Editing a nanobody against EsiB

The target is secretory immunoglobulin A-binding protein EsiB from an unclassified Arsenophonus, possibly a single domain of it.

Target sequence: MSAAYKQETDAQNNLAVLYATGKGIKKNIFRAIMWFATAAKLNNTVAKENLTRLQTSLVVKPTDLKLSKKYD

Starting nanobody, numbered sequentially along the chain: EVQLVESGGGLVEAGGSLRLSCVASGLTFSDYNLAWFRQVPGQEREFVSHIDFDGRKTYYADSVKGRFTISRDNAKNAMYLQMNELKPDDTAVYYCAAADIFNSGYRSAEDYDFWGQGTQVTVSS

A model of the two together, with the target as the first chain:
């Protein structure tokens, strides 16, 4: 992975965190997943870890536990 | 408005037990890693315990390991600290803290975004 790709995918990861937390922009979980996945597909390891954390957090919510069982 | 509110502190004799609670409003605990810190006047906040957002990873300061147990109940938006075999050295103000799940640090006060106002625990000899 070249340095140029790492800079771009770090920015994608940071944008995803903003969407996931709503810090400074309106919270949007769909866009957070999209940007984490985009960066992870380009081998950004922080984004891979963050995508896993976000997906796990959605599964352990009371409402998301019902959705998780549906898709397991 | 985010608020973390601790309760359950008080005066207890050495060897006794207390259970601290932290309840949140304005945020959903399942989106956060949580911790307990404590502070004696004139000293920096000291890490006590940490629990990951899903409850699968827990960490303890060496000074409390085996005596304290952190837990969480995401359905009640609450976190707990069971404190057994209390010692005078455990006397402090105990703080509830929360960090988003994308922060990988856990031992430093700077790792946490939200804080409660604290609850006093006093352990007498």
């Amino acid at each position: 992975m070249s340095a140029a790709y790492k800079q771009e995918t770090d920015a994608q990861n940071n944008l995803a965190v903003l969407y996931a937390t709503g810090k400074g922009i309106k919270k949007n979980i769909f866009r957070a997943i999209m940007w984490f996945a985009t960066a992870a597909k380009l081998n950004n390891t922080v984004a891979k870890e963050n995508l896993t954390r976000l997906q796990t957090s959605l599964v352990v919510k009371p409402t998301d536990l019902k959705l998780s069982k549906k898709y397991d | 408005e985010v608020q973390l509110v601790e309760s359950g502190g008080g005066l207890v004799e050495a060897g006794g037990s207390l259970r601290l609670s932290c309840v949140a409003s304005g945020l959903t605990f399942s989106d956060y890693n949580l911790a307990w810190f404590r502070q004696v006047p004139g000293q920096e906040r000291e890490f006590v315990s940490h629990i990951d957002f899903d409850g699968r990873k827990t960490y303890y300061a060496d000074s409390v390991k085996g005596r304290f147990t952190i837990s969480r109940d995401n359905a009640k938006n609450a976190m707990y600290l069971q404190m057994n075999e209390l010692k005078p050295d455990d006397t402090a103000v105990y703080y509830c803290a929360a960090a988003d799940i994308f922060n990988s640090g856990y031992r430093s006060a700077e790792d946490y975004d939200f804080w409660g106002q604290g609850t006093q625990v006093t352990v007498s000899s």

All structures and changes in binding described here are computed predictions, not laboratory measurements.

What happens when the starting nanobody, the first baseline, receives F53Y in CDR2 and D100P in CDR3? The baseline has no reliable placement on the target, so neither old residue has contacts to go by. The mutant is predicted to be deleterious. It too lacks a clear pose, so the effects of the added hydroxyl and the rigid proline remain unexplained.

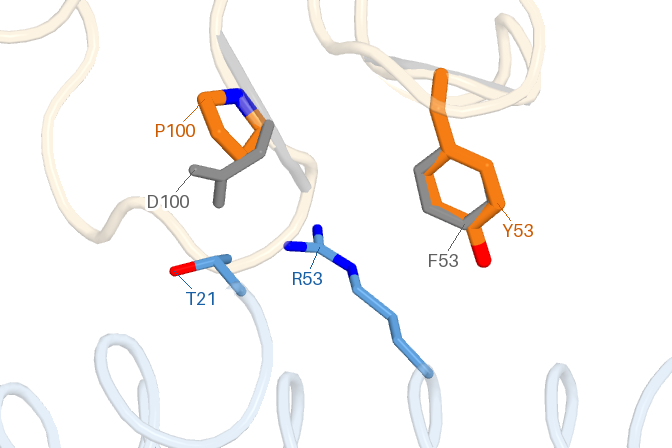
F53Y and D100P near target Thr21 and Arg53, with the old binder laid onto the new pose, old side chains gray, new ones orange and target residues blue. In every panel, a dashed line is a polar contact in that particular model; the text counts only contacts that most of the models share.

How does proline fare in CDR2, as F53P, together with D113N in CDR3? This pair is predicted to be deleterious. It removes an aromatic ring and a negative charge, but without a dependable pose neither loss can be tied to the target.

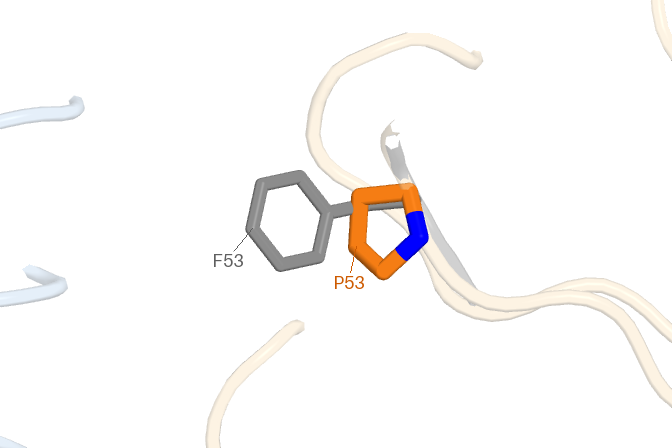
F53P, with the old binder laid onto the new pose and no target residue near enough to draw.

What if D113N comes with I101V, which shortens a CDR3 side chain by one carbon? The prediction is again deleterious. Both edits roughly preserve shape, and the placement stays too uncertain to supply a reason.

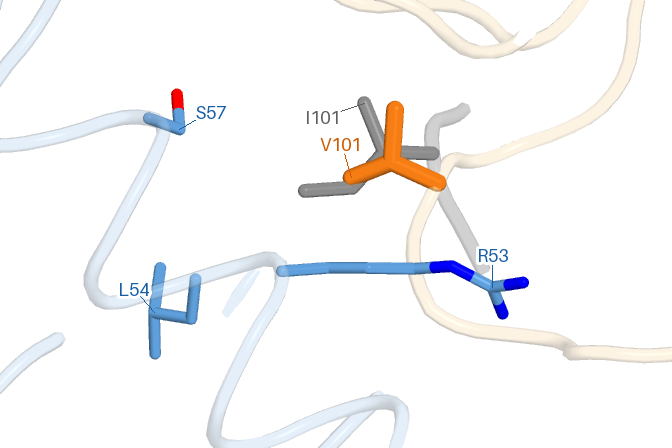
I101V with target Arg53, Leu54 and Ser57.

What comes of a longer polar side chain in CDR1, S30Q, and a small one in CDR2, F53S? Together they are predicted to be deleterious. No trustworthy contacts emerge, and the starting design remains the baseline.

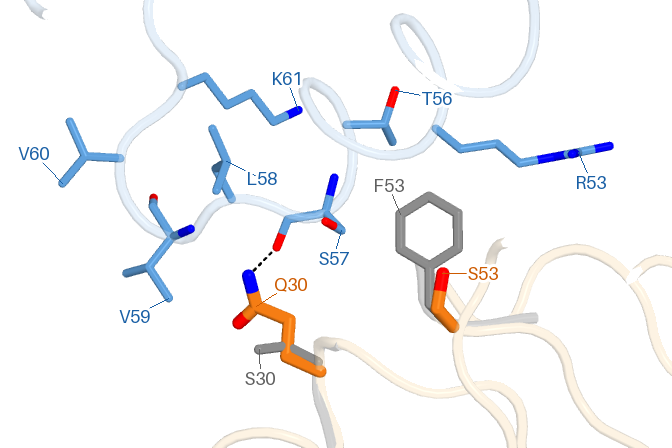
S30Q and F53S beside target Arg53 and the stretch from Thr56 to Lys61.

How about F53N and D54E in CDR2, joined by the charge reversal D100R? This mutant is predicted to be deleterious as well. Its position on the target is unresolved, and none of the three edits can be singled out.

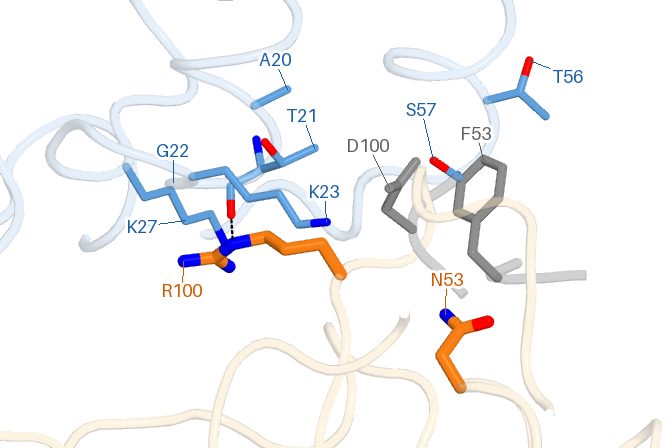
D100R and F53N with target residues including Thr21, Lys23, Thr56 and Ser57.

What does lengthening a CDR1 acid, D31E, do alongside a bulkier CDR3 residue, A99I? The pair is predicted to be beneficial and becomes the baseline. A credible pose now appears, in which binder Glu31 forms a salt bridge with target Lys27, while binder Ile99 makes no lasting contact. Glutamate's extra reach may enable the bridge, and isoleucine may support the loop from within, but the credit cannot be divided.

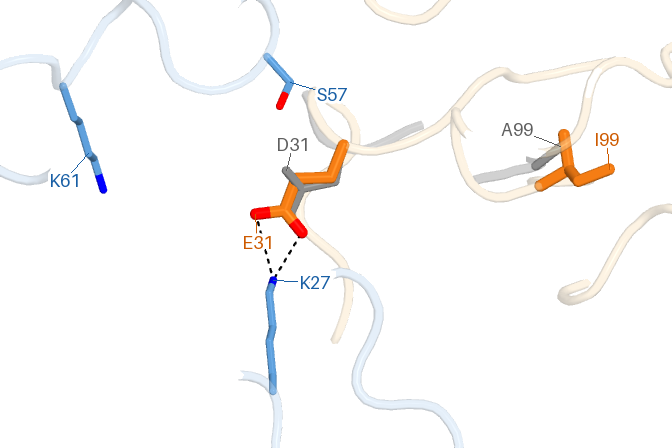
D31E and A99I with target Lys27, Ser57 and Lys61.

On this baseline, what follows from D100Q, F102H and D113Y, all in CDR3? Binder Asp100 rests against target Thr21, and both it and binder Asp113 form salt bridges with target Lys23. Binder Phe102 nestles among the target's helical residues Val17, Ala20, Thr21, Phe36, Asn50 and Leu54. The mutant is predicted to be strongly deleterious, and the pose becomes uncertain. Plausibly, the lysine loses its countercharges just as a largely hydrophobic pocket receives a smaller, more polar ring.

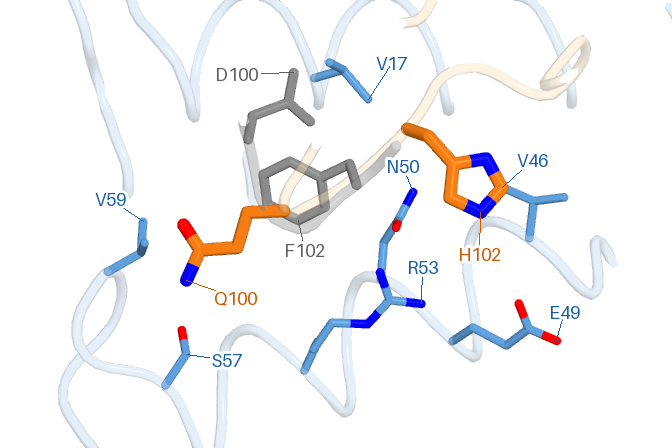
F102H and D100Q with target residues including Val17, Asn50 and Arg53.

What if E31D restores the shorter acid while I101P puts proline into CDR3? Binder Glu31 pairs with target Lys27, and binder Ile101 lies against target Arg53. A strongly deleterious effect is predicted, with no reliable placement left. Aspartate may fall short of the lysine, and proline may bend the loop next to binder Phe102. Either could account for the result.

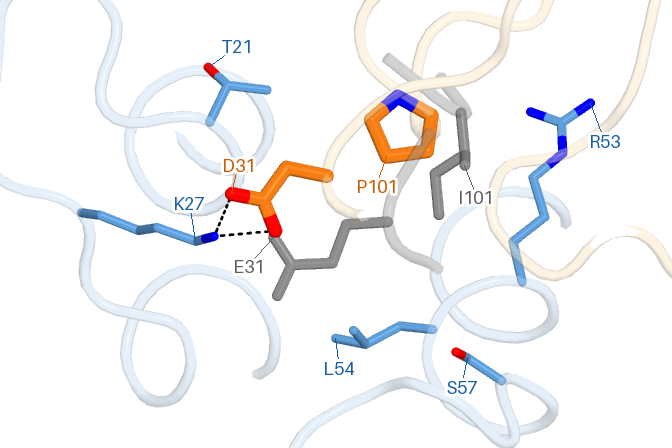
I101P and E31D with target Thr21, Lys27, Arg53, Leu54 and Ser57.

How does F102H fare with D100K and D113Q? These edits replace the ring in the pocket and the acids that meet target Lys23. The combination is predicted to be strongly deleterious. The pose is no longer clear, and a lysine at binder position 100 would be expected to repel the target lysine that aspartate attracts.

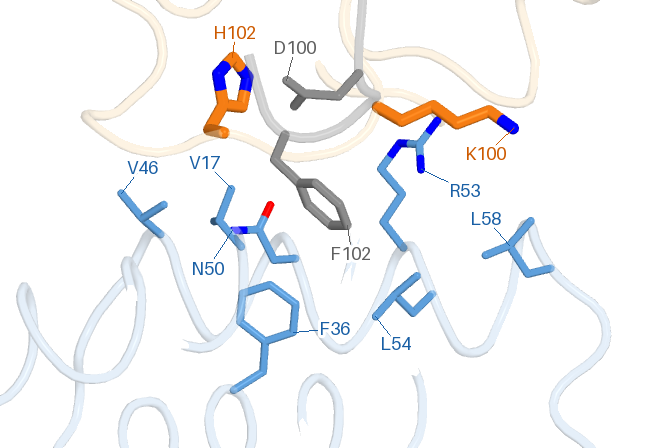
F102H and D100K with target residues including Val17, Phe36, Asn50 and Leu54.

What about keeping the pocket residue hydrophobic with F102L, while D113Y replaces one partner of target Lys23? This too is predicted to be strongly deleterious, and the nanobody has no settled position. Leucine may fill the pocket less well than a broad, flat ring, although the lost charge could matter as much.

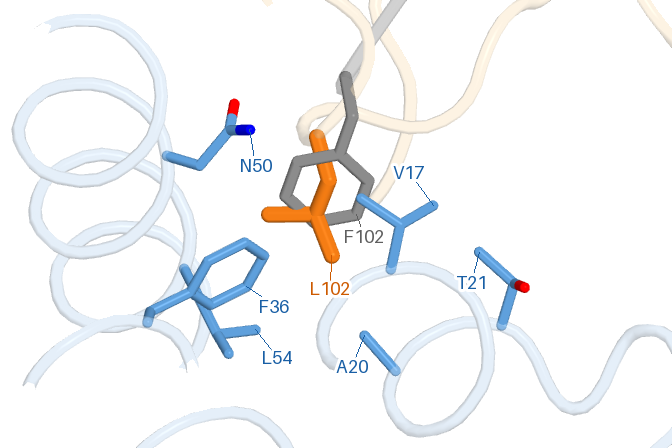
F102L among target Val17, Ala20, Thr21, Phe36, Asn50 and Leu54.

With the acids left in place, what do S30L and F102V do? Binder Ser30 only grazes target Ser57, whereas binder Phe102 occupies the pocket. The prediction is strongly deleterious, without a dependable pose. Valine probably leaves much of the pocket empty, though leucine at position 30 may contribute.

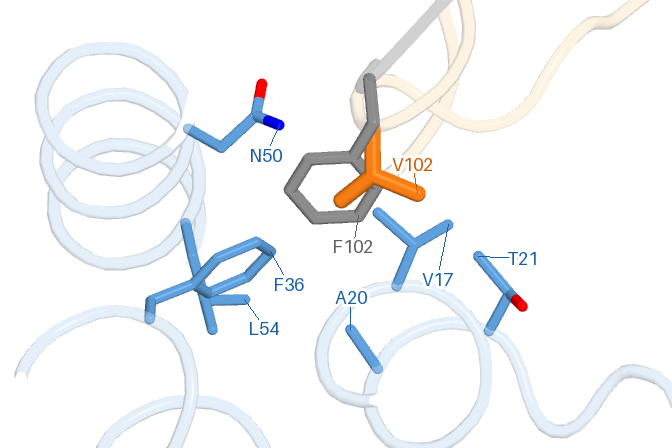
F102V laid onto the baseline pose, among target Val17, Ala20, Thr21, Phe36, Asn50 and Leu54.

What if F102L comes with S30K, near target Ser57, and D100E, which lengthens an acid paired with target Lys23? The mutant is predicted to be deleterious, and its placement is uncertain. The setback is smaller than with F102L and D113Y, perhaps because both CDR3 negative charges survive, but the other differences blur that comparison.

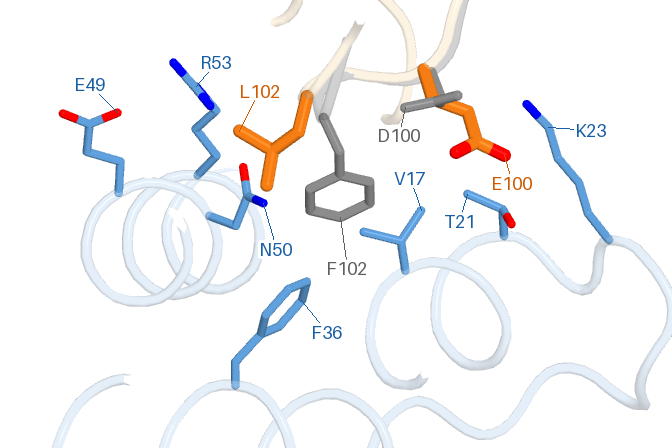
F102L and D100E laid onto the baseline pose, with target residues including Val17, Thr21, Lys23 and Phe36.

How do S30D and D100N behave, adding an acid near target Ser57 and neutralizing the one against target Thr21 and Lys23? They are predicted to be deleterious. The pose becomes unreliable even with binder Phe102 intact. Asparagine has nearly aspartate's shape but cannot form a salt bridge, which suggests that charge matters at position 100, unless the new acid is responsible.

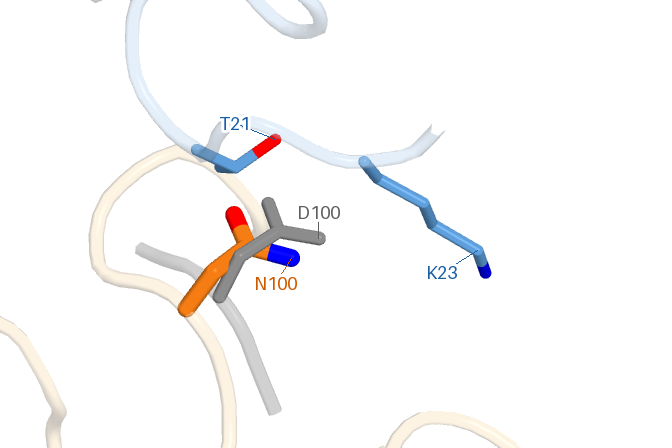
D100N beside target Thr21 and Lys23.

And what of S30V and D100G at those same two sites? The predicted effect is deleterious, with no clear contacts remaining. Glycine gives up the bridge to target Lys23 and may loosen CDR3, while valine removes the hydroxyl near target Ser57.

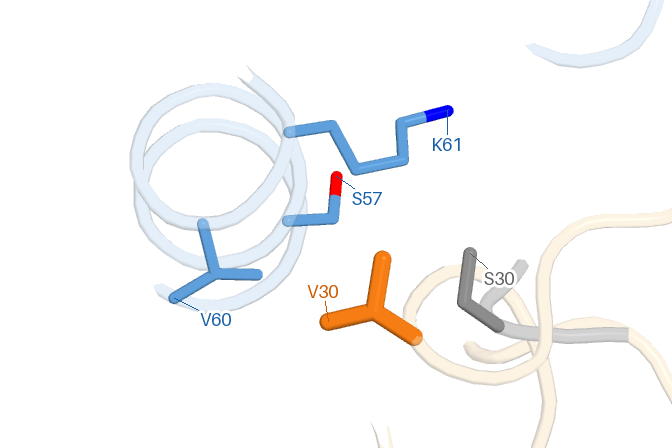
S30V with target Ser57, Val60 and Lys61.

What happens with S30T plus the CDR3 edits S104Q and A109P? Binder Ser30 brushes target Ser57, and binder Ser104 and Ala109 have no consistent target contact. The mutant is predicted to be beneficial, and all three edits enter the baseline. The pose shifts, with binder Thr30 hydrogen bonding to the backbone of target Ser57 and leaning on target Val60. Binder Gln104 just reaches target Arg53, while Pro109 still has no regular partner.

Elsewhere, binder Phe53 gains contact with target Val60, and binder Ala75 with target Pro62. Threonine may suit its site because it offers a hydroxyl for the backbone and a methyl for the valine, a combination the other residues tried there lack. Its effect cannot be separated from those of the other two edits.

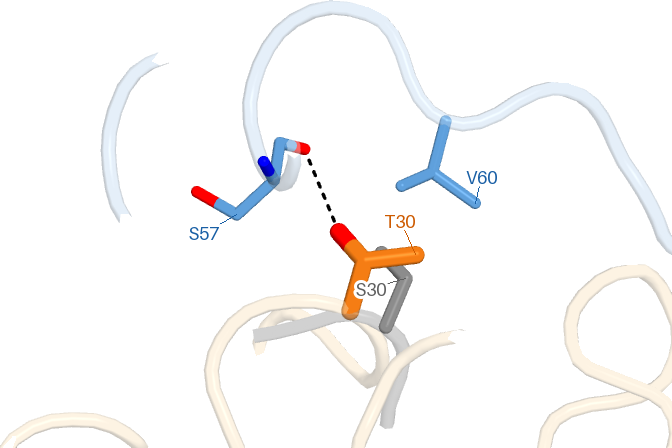
S30T with target Ser57 and Val60, the old binder laid onto the new pose.

What results from replacing two aromatic rings through F53V and F102D? Binder Phe53 lies across target Thr56, Ser57 and Val60, and binder Phe102 still fills its pocket. The pair is predicted to be strongly deleterious, leaving no credible pose. Burying a carboxylate among nonpolar side chains is costly and is a likely cause, though valine may also be too short at position 53.

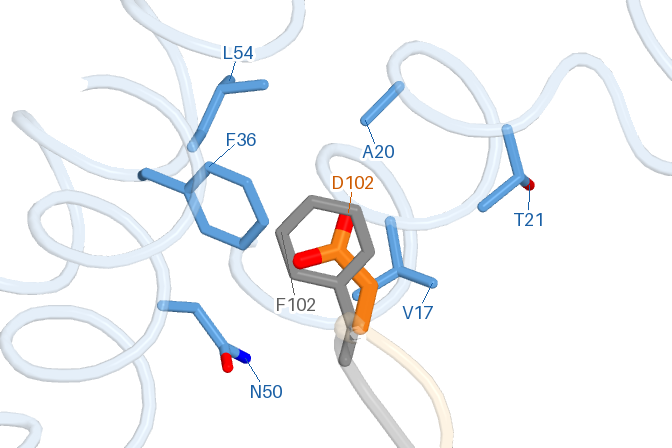
F102D laid onto the baseline pose, among target Val17, Ala20, Thr21, Phe36, Asn50 and Leu54.

What if F102Y adds a hydroxyl to the pocket ring, and T30D replaces the threonine touching target Ser57 and Val60? This is predicted to be deleterious, although a defined pose remains. Binder Tyr102 keeps the same pocket neighbors, and binder Asp30 touches target Val60 but loses the backbone hydrogen bond. The contacts of binder Phe53 with target Val60 and binder Ala75 with target Pro62 also disappear. These losses may explain the decline, but the tyrosine hydroxyl could carry its own cost.

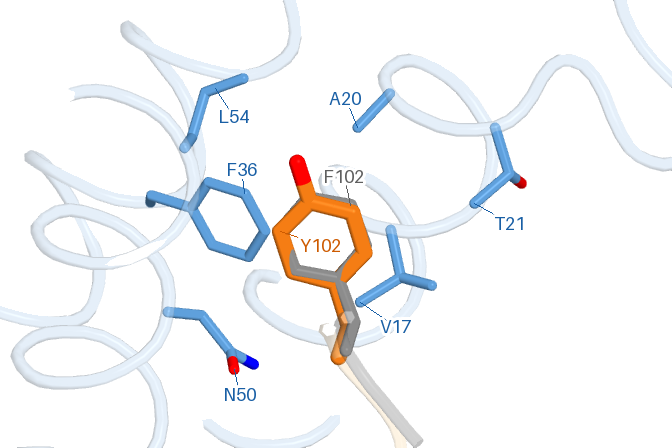
F102Y among target Val17, Ala20, Thr21, Phe36, Asn50 and Leu54.

How do T30H and F102L fare in place of that hydrogen-bonding threonine and the pocket phenylalanine? They are predicted to be strongly deleterious, and the placement becomes doubtful. Histidine may be too bulky to reproduce threonine's bond. Every mutant carrying Leu102 has fallen behind, consistent with a pocket that prefers phenylalanine, though that edit never comes alone.

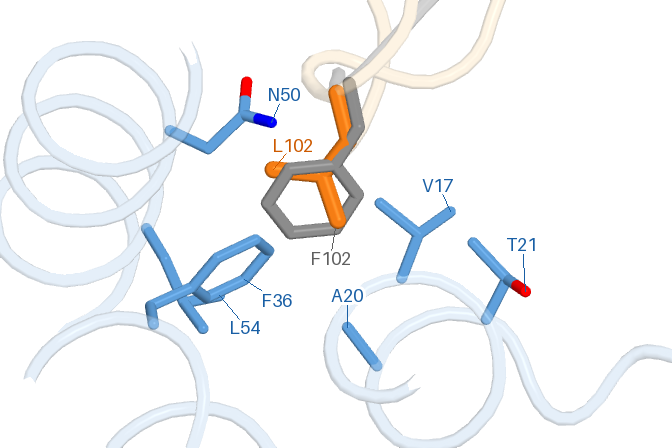
F102L with target Val17, Ala20, Thr21, Phe36, Asn50 and Leu54.

What do L34M in CDR1 and F53L in CDR2 bring? Binder Leu34 has no persistent target contact, and binder Phe53 covers target Thr56, Ser57 and Val60. The mutant is predicted to be strongly beneficial and becomes the baseline. Binder Leu53 stays against target Thr56 and Ser57 but leaves Val60, and binder Met34 gains no stable contact. The contacts do not explain so large a gain. Leucine might fit the helix surface more easily, or methionine might adjust the packing beneath the loops.

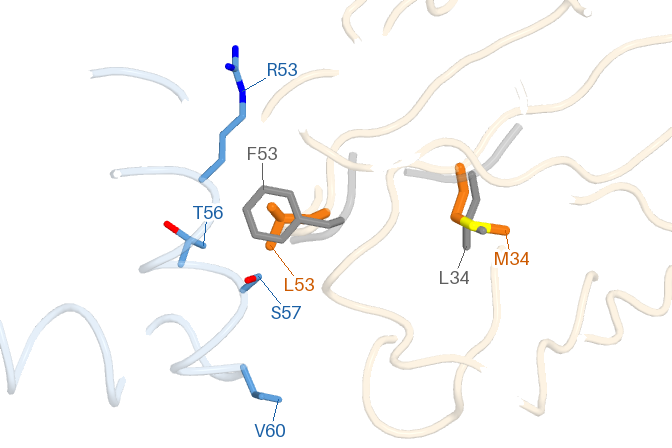
F53L and L34M with target Arg53, Thr56, Ser57 and Val60.

This mutant is the best design overall, with predicted binding far better than the start's and a confidently modelled interface. It carries S30T, D31E, L34M, F53L, A99I, S104Q and A109P.

Final sequence: EVQLVESGGGLVEAGGSLRLSCVASGLTFTEYNMAWFRQVPGQEREFVSHIDLDGRKTYYADSVKGRFTISRDNAKNAMYLQMNELKPDDTAVYYCAAIDIFNQGYRSPEDYDFWGQGTQVTVSS

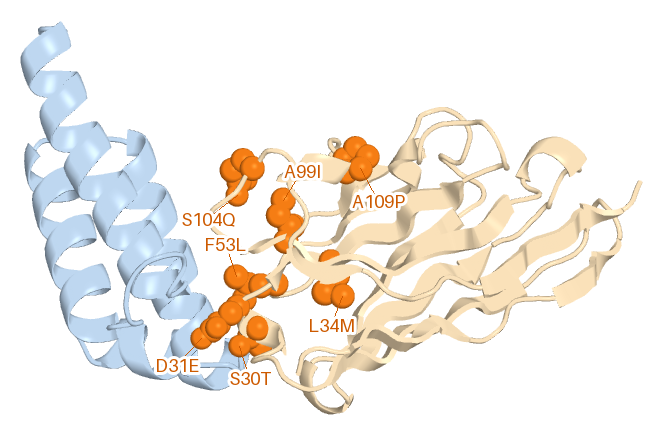
The final complex, with the target pale blue, the binder pale orange and side chains that differ from the start as orange spheres.

Against this target, the predictions favor phenylalanine at binder position 102, in the pocket lined by target Val17, Ala20, Thr21, Phe36, Asn50 and Leu54. They also favor acids facing the target's loop lysines: aspartates at binder positions 100 and 113 for Lys23, and glutamate at 31 for Lys27. Target Arg53 is met by the binder's hydrophobic Ile101 and polar Gln104, which hydrogen bonds to it in the final design. Along target Thr56, Ser57 and Val60, the favored binder has threonine at 30 and leucine at 53, with its Asp54 resting on Thr56. Binder Met34, Ile99 and Pro109 may help indirectly.

The predictions disfavor mutants that make position 102 smaller, polar or charged, remove or reverse the CDR3 negative charges, or put proline at 53, 100 or 101. Because every mutant combines edits, each of these preferences is an inference from the combinations tried.